Student: The target is the carrier domain of the nonribosomal peptide synthetase ucdA from Aspergillus ustus.

Target sequence: APENEFERDLLAAVIDSLGPLDEDEFGVDTPILDLGITSIELIKLKKDLEASLRLHRDIPLITLLTHPTVRDLGTALRKLQ

Starting minibinder: NVIPDDDARELRDAIRIVLDAGLTRSPETLRDRLTEADMVLAGASDEEVRRVAEENAARRRAAARQ

Folding the sequences together gives this model.
């Protein structure tokens, strides 16, 4: 379960970008890359998150690749706020 | 819908860094993503990139079910 408002917002944004996802099987600790997403979907995810979150910087793709869960990504993205 | 060249270059560079440093538990998945990025940068058509990406994703999903 999300531990804070940012994790909740991020989880919802990921689901919206990649959906439809089985919400019972996807949560903050589910590795995103294990969903079988393509490079097209990965780039879409980056851009959708940039549009839906109020970040001051673009999300580096290396950040997405090195923080594979919503929980890990949320920790990294708070530094970009 | 397709991968712009600038995004493909960033993705290629990021994947190479992660693979070289061993920072992933799914290196095979990232190598597939690298192939897709390299195809875009080599000038492959949008249709060809999409087809290869879908074949890779389907193969990964089938392997995960075993």
């Amino acid at each position: 379960a999300p531990e804070n408002e940012f994790e909740r917002d991020l989880l919802a944004a990921v689901i919206d970008s990649l959906g439809p996802l089985d919400e019972d099987e996807f949560g903050v600790d589910t590795p995103i890359l294990d969903l079988g997403i393509t490079s097209i979907e990965l780039i879409k995810l980056k851009k959708d998150l940039e549009a839906s979150l109020r970040l001051h910087r673009d999300i580096p793709l290396i950040t997405l690749l090195t923080h594979p869960t919503v929980r890990d990504l949320g920790t990294a993205l708070r530094k970009l706020q | 819908n397709v991968i712009p060249d600038d995004d493909a270059r960033e993705l290629r560079d990021a994947i190479r860094i992660v693979l070289d440093a061993g920072l992933t538990r799914s290196p095979e998945t990232l190598r597939d993503r690298l192939t897709e990025a390299d195809m875009v940068l080599a000038g492959a058509s949008d249709e060809e990139v999409r087809r290869v990406a879908e074949e890779n994703a389907a193969r990964r999903r089938a392997a995960a079910r075993q």

Tutor: Every structure and every effect on binding here is a computed prediction, not a measurement.

Student: Does A14→G in the binder help or hurt?

Tutor: Neither, by prediction, so the starting design remains our template, the best so far. A14, in the binder's first helix, rests against target L61 and I62. Glycine only grazes target I62 and L65, which suggests that alanine's methyl group contributes little.

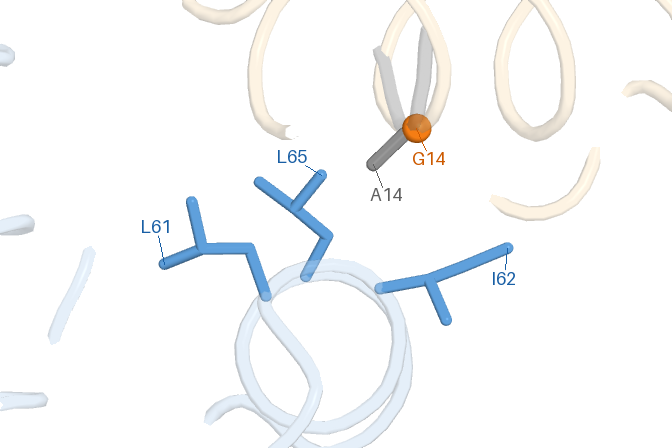
A14→G near target L61, I62 and L65, with the old side chain gray, the new one orange and target residues blue. Each close-up shows one of several predicted models, with close polar atoms joined by dashes; the text follows the consensus of the predictions, so the two can differ.

Student: Do V18→L and L23→S together weaken the interaction?

Tutor: No, the modelled interaction is essentially unaffected, and neither edit is kept. Leucine at 18, in the first helix, lies against target L65 and T66 just as valine does. In the following loop, serine gives up only L23's faint touch on target T66.

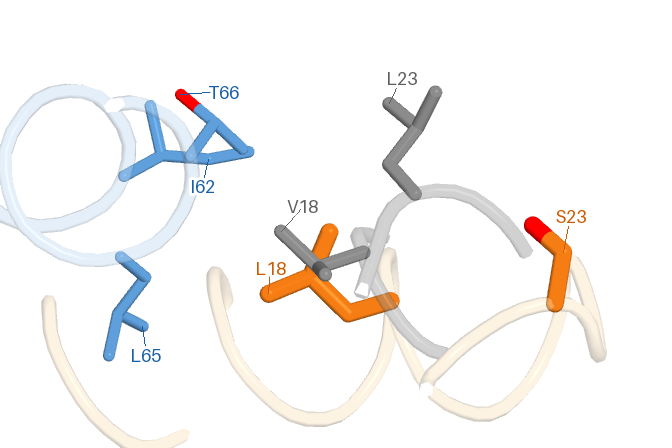
V18→L and L23→S with target I62, L65 and T66.

Student: Would a design with E10→G and R61→T bind less well than the template?

Tutor: No, it is predicted to bind about as well, and the template stands. First-helix E10 leans on target L61, which glycine hardly reaches. In the third helix, threonine loses binder R61's marginal contact with target G36.

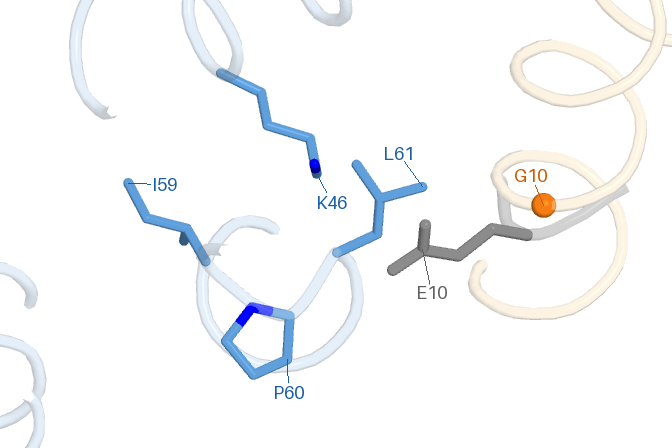
E10→G with target K46, I59, P60 and L61.

Student: What is the expected effect of E10→L?

Tutor: Essentially none is expected, so E10 stays. Leucine only brushes target L61, despite being hydrophobic. Along with the glycine result, this suggests that the negative charge at binder position 10 is dispensable.

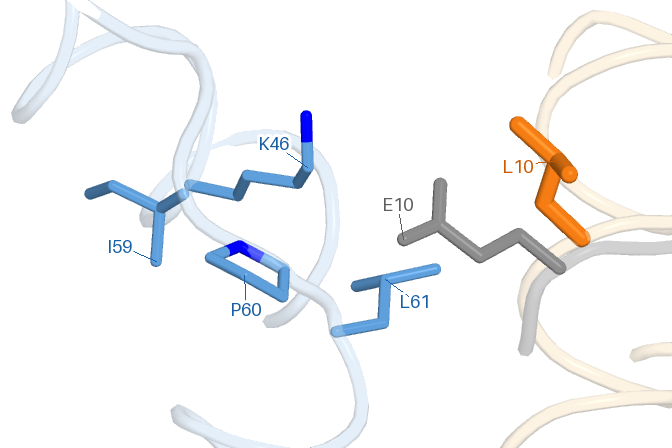
E10→L with target K46, I59, P60 and L61.

Student: Does combining E10→Y with E36→H help or hurt?

Tutor: It hurts badly in the prediction and is dropped. In the template, E10 meets target L61, while E36, in the second helix, hydrogen-bonds to the backbone and side chain of target S39. The new design cannot be placed reliably on the target, and either edit could be responsible.

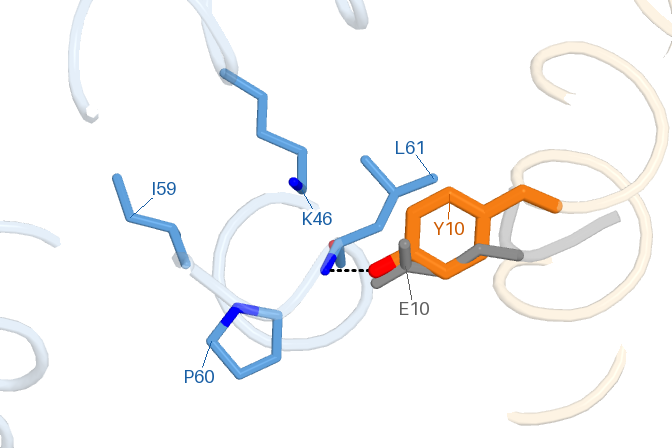
E10→Y with target K46, I59, P60 and L61.

Student: Does L23→D weaken the interaction?

Tutor: No, the predicted interaction tightens, and this design becomes the template. The loop leucine only skims target T66, aspartate has no lasting partner, and some contacts with target S39 and L65 disappear elsewhere. The contacts don't explain the gain.

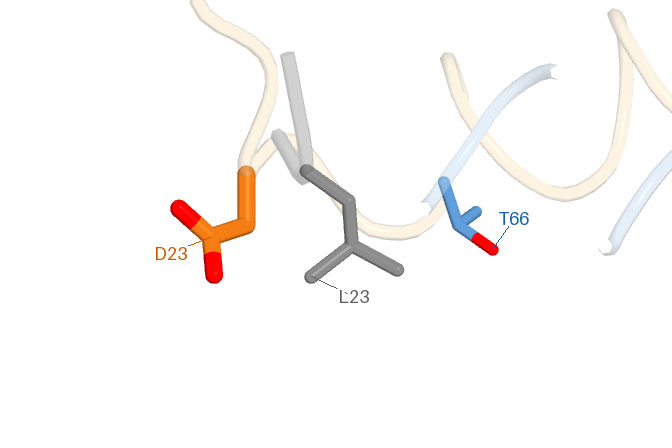
L23→D with target T66.

Student: Would the R61→E design bind less well than this new template?

Tutor: Yes, less well by prediction, so arginine stays. In this template, binder R61 hydrogen-bonds to the backbone of G36 in a target loop. Glutamate makes no stable contact, plausibly because it cannot donate a hydrogen bond to a backbone carbonyl. Packing gained elsewhere apparently fails to compensate.

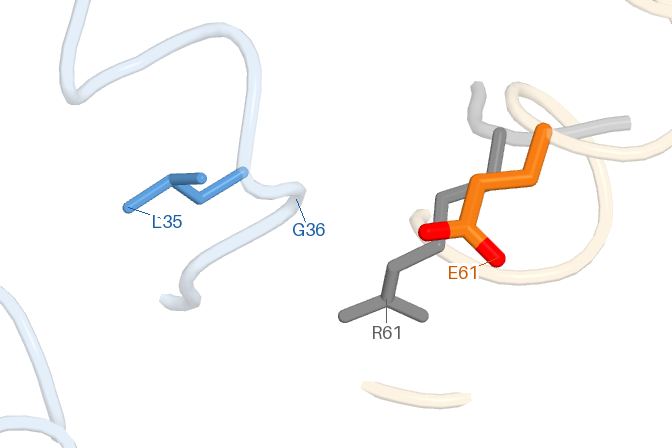
R61→E with target L35 and G36.

Student: What should I expect from V2→L?

Tutor: No real effect on binding is expected, and V2 stays. Both side chains sit against target I40 from the binder's opening loop, so the extra carbon seems to add nothing useful.

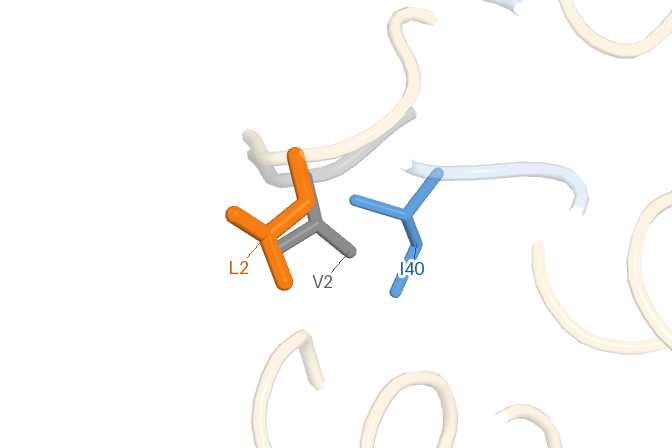
V2→L with target I40.

Student: Do E10→W and L30→F help or hurt?

Tutor: They hurt predicted binding severely, and both are discarded. The template's E10 touches target L61 and hydrogen-bonds to its backbone, while L30, in the second helix, just reaches target L65. With both aromatic rings present, no dependable bound arrangement emerges, and this design alone cannot separate their effects.

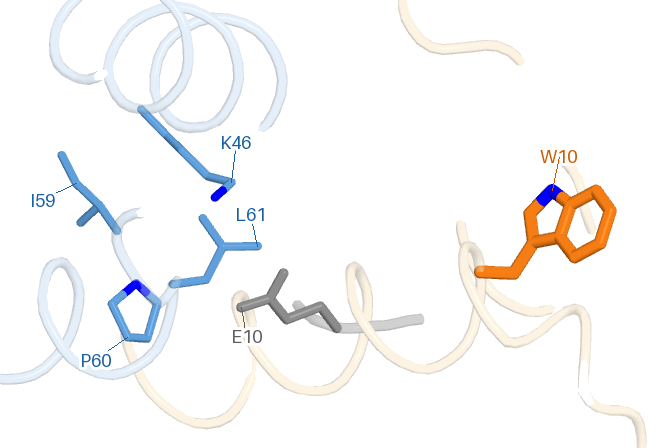
E10→W, laid onto the earlier design's pose, with target K46, I59, P60 and L61.

Student: Does E36→R weaken the interaction?

Tutor: Yes, it greatly weakens the modelled interaction, so E36 stays. Glutamate hydrogen-bonds to target S39 at the start of a helix, where exposed backbone NH groups generally welcome a negative acceptor. Arginine is a positive donor and probably cannot fill that role, though its placement is too uncertain to show contacts.

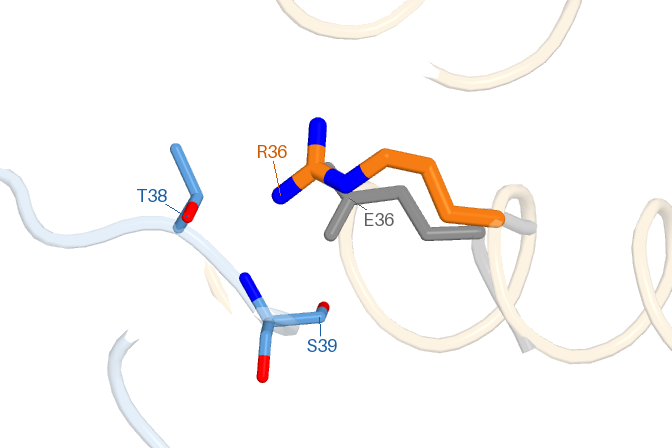
E36→R with target T38 and S39.

Student: Would the R33→K design bind less well than the template?

Tutor: Yes, it is computed to bind less well and is set aside. From the second helix, both arginine and lysine hydrogen-bond to the backbone of target I37. Elsewhere, the binder loses contacts with target I40, I43 and L61 and gains others with L65 and T66. That shift may be the cost; preserving the charge is evidently not enough.

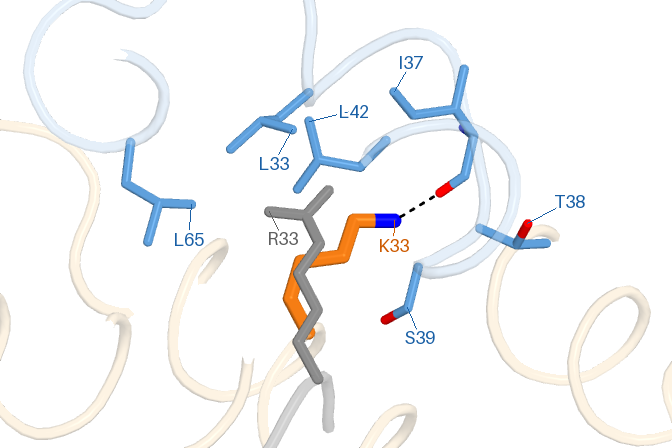
R33→K with target L33, I37, T38, S39, L42 and L65.

Student: What is the expected effect of I15→V with E36→K?

Tutor: They are expected to diminish binding sharply, and neither is kept. First-helix I15 has only a glancing contact with target L65, whereas E36 holds target S39. The new design has no trustworthy placement. I15→V isn't tested alone, but the arginine result makes charge reversal at 36 the likelier cause.

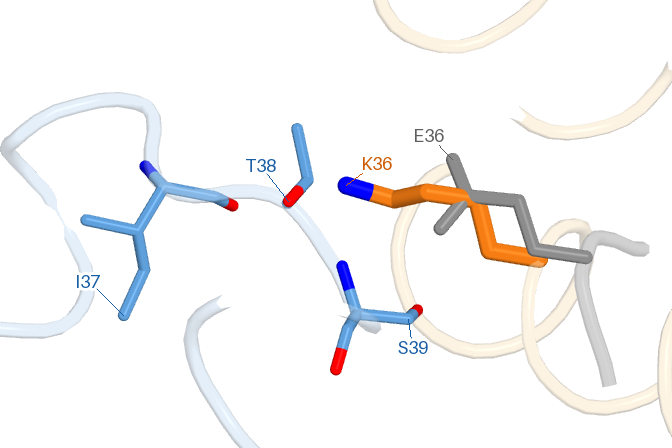
E36→K, laid onto the earlier design's pose, with target I37, T38 and S39.

Student: Does E10→W alone help or hurt?

Tutor: It hurts greatly in the prediction, so the template holds. Glutamate fits against target L61 and its backbone, while tryptophan leaves the binder's position unresolved. Since glycine and leucine are tolerated in the starting design, the large ring is a likelier problem than the lost charge. This edit could also account for the loss seen alongside L30→F.

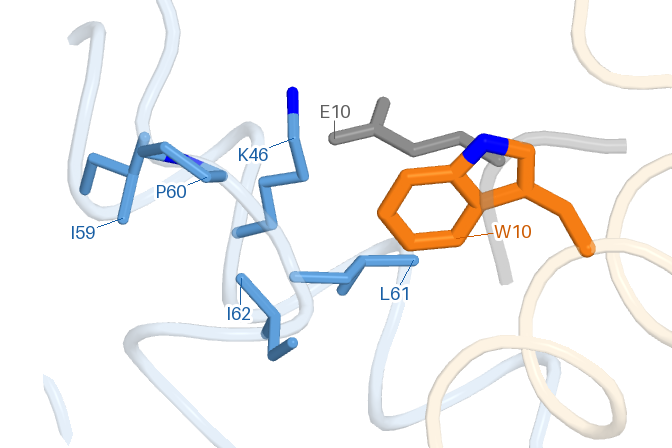
E10→W with target K46, I59, P60, L61 and I62.

Student: Does A14→R weaken the interaction?

Tutor: Yes, the predicted interaction weakens, and alanine stays. A14 nestles against target I62, whereas arginine only skirts I62 and L65. Binder I17 also loses target I62, and E10 loses its backbone hydrogen bond. A long, charged side chain seems poorly suited to this hydrophobic patch.

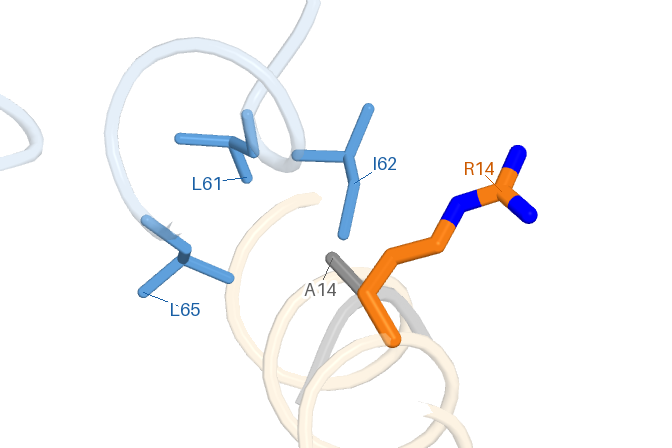
A14→R with target L61, I62 and L65.

Student: Would the V49→I design bind less well?

Tutor: No, about as well by prediction, and the template is unchanged. From the third helix, valine and isoleucine alike scarcely reach target I40, so this conservative edit changes little at the interface.

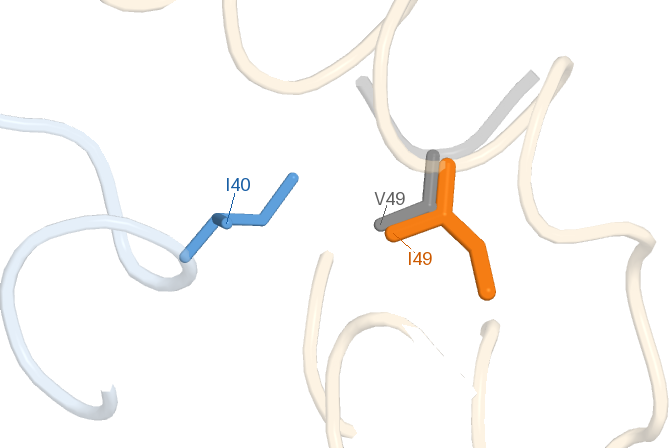
V49→I with target I40.

Student: What effect is expected from A14→L with R33→L?

Tutor: No net effect is expected, so neither is adopted. Leucine at 14 keeps target I62 and adds L61. Leucine at binder position 33 trades the hydrogen bond to target I37 for packing against T38 and S39. Both positions may accept hydrophobic side chains, although a gain at one could mask a loss at the other.

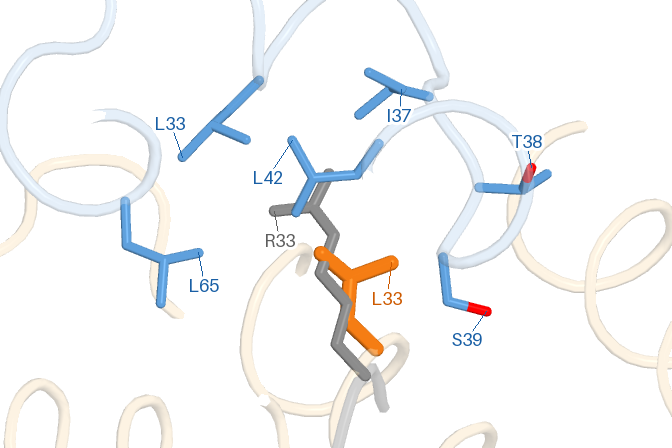
Binder R33→L with target L33, I37, T38, S39, L42 and L65.

Student: Do N1→P and S26→A help or hurt?

Tutor: They help predicted binding, and both enter the template. Neither asparagine nor proline at the binder's tip has a steady partner. In the loop before the second helix, alanine settles against target D34, which serine only grazes, and binder R33 gains contact with target L42. That closer fit may matter, but neither edit can be credited alone.

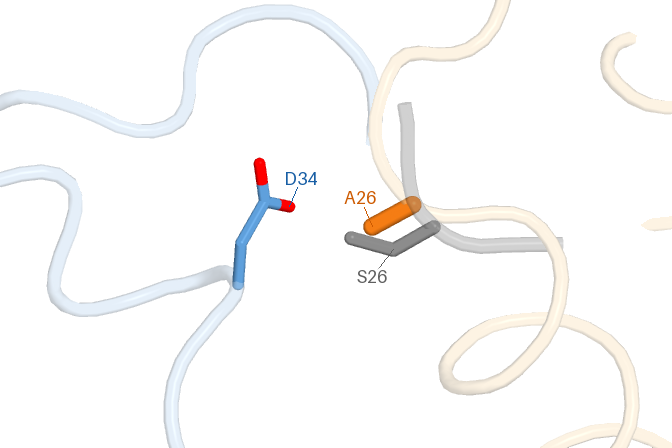
S26→A with target D34.

Student: Does R33→F weaken the interaction?

Tutor: No, the modelled interaction tightens greatly, and this becomes the template. Arginine hydrogen-bonds to the backbone of target L33 and I37 and touches L42. Phenylalanine gives up those bonds and lies against target L33, I37, T38, S39 and L42, while binder A26 gains contact with target L33. A broad, rigid ring probably fills this largely hydrophobic site better than arginine, lysine or the smaller leucine.

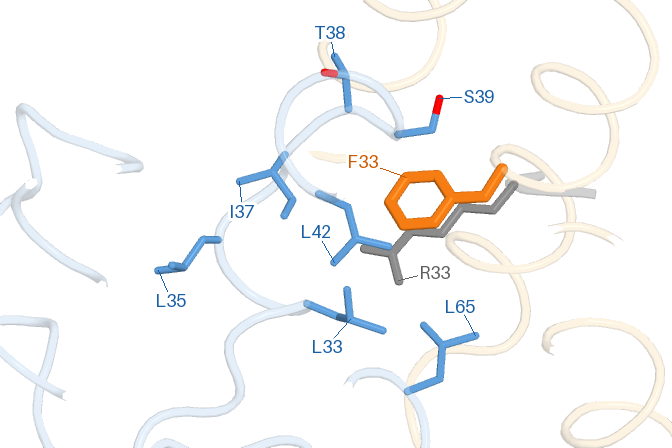
R33→F with target L33, L35, I37, T38, S39, L42 and L65.

Student: Would a design with V18→H and R60→Y bind less well than that template?

Tutor: Yes, far less well by prediction, and it is dropped. V18 lightly touches target I62, L65 and T66; histidine presses against the latter two and hydrogen-bonds to the L65 backbone. In the third helix, tyrosine loses R60's hydrogen bond to the backbone of target I37 and only brushes D34, L35 and G36. That lost bond may matter, as may a polar ring beside a hydrophobic patch, but the edits aren't separated.

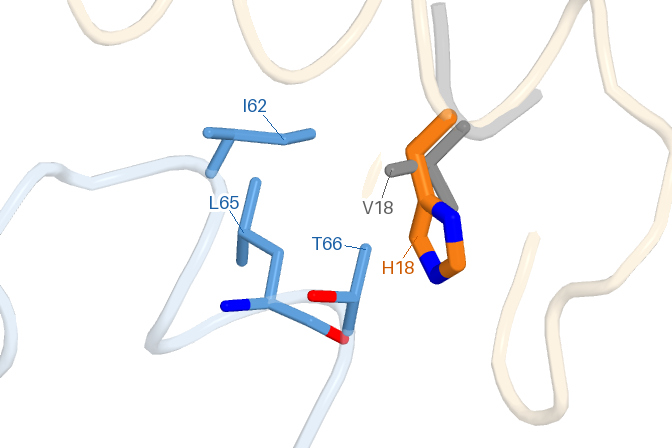
V18→H with target I62, L65 and T66.

Student: Which design is best overall?

Tutor: The one carrying N1→P, L23→D, S26→A and R33→F. It is predicted to bind far better than the start, with a confidently modelled interface.

Its sequence is: PVIPDDDARELRDAIRIVLDAGDTRAPETLRDFLTEADMVLAGASDEEVRRVAEENAARRRAAARQ

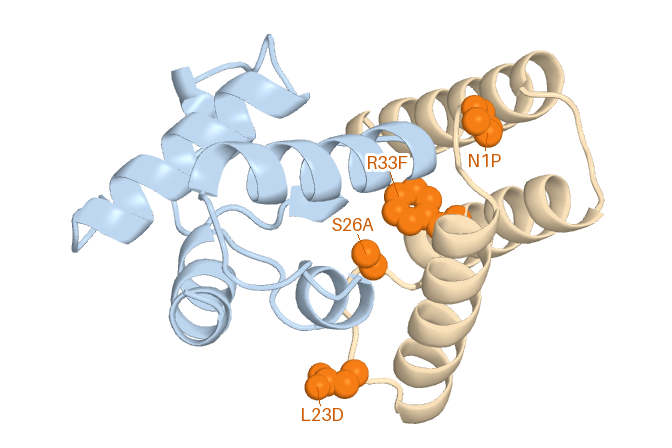
The final complex, with the target pale blue, the binder pale orange and side chains that differ from the start as orange spheres.

Student: What does this target want from a binder?

Tutor: The predictions favor an aromatic ring and an acidic hydrogen-bond acceptor on the binder's second helix: F33 against the target surface from L33 to L42, and E36 at target S39. In the third helix, they favor arginine at 61, reaching the backbone of target G36, and less certainly at 60, reaching that of I37.

Along the first helix, binder L11, A14 and I17 offer nonpolar side chains to target L61 and I62. Binder V2 and I3 cover target I40, and binder D7 forms a salt bridge with target K47, although positions 3, 7, 11 and 17 are untested. Aspartate at binder position 23 and the pairing of P1 with A26 are also favored, for less clear reasons.

In the binder, the predictions argue against a positive charge at 36, tryptophan at 10, arginine at 14, lysine at 33, glutamate at 61, and histidine at 18 combined with tyrosine at 60.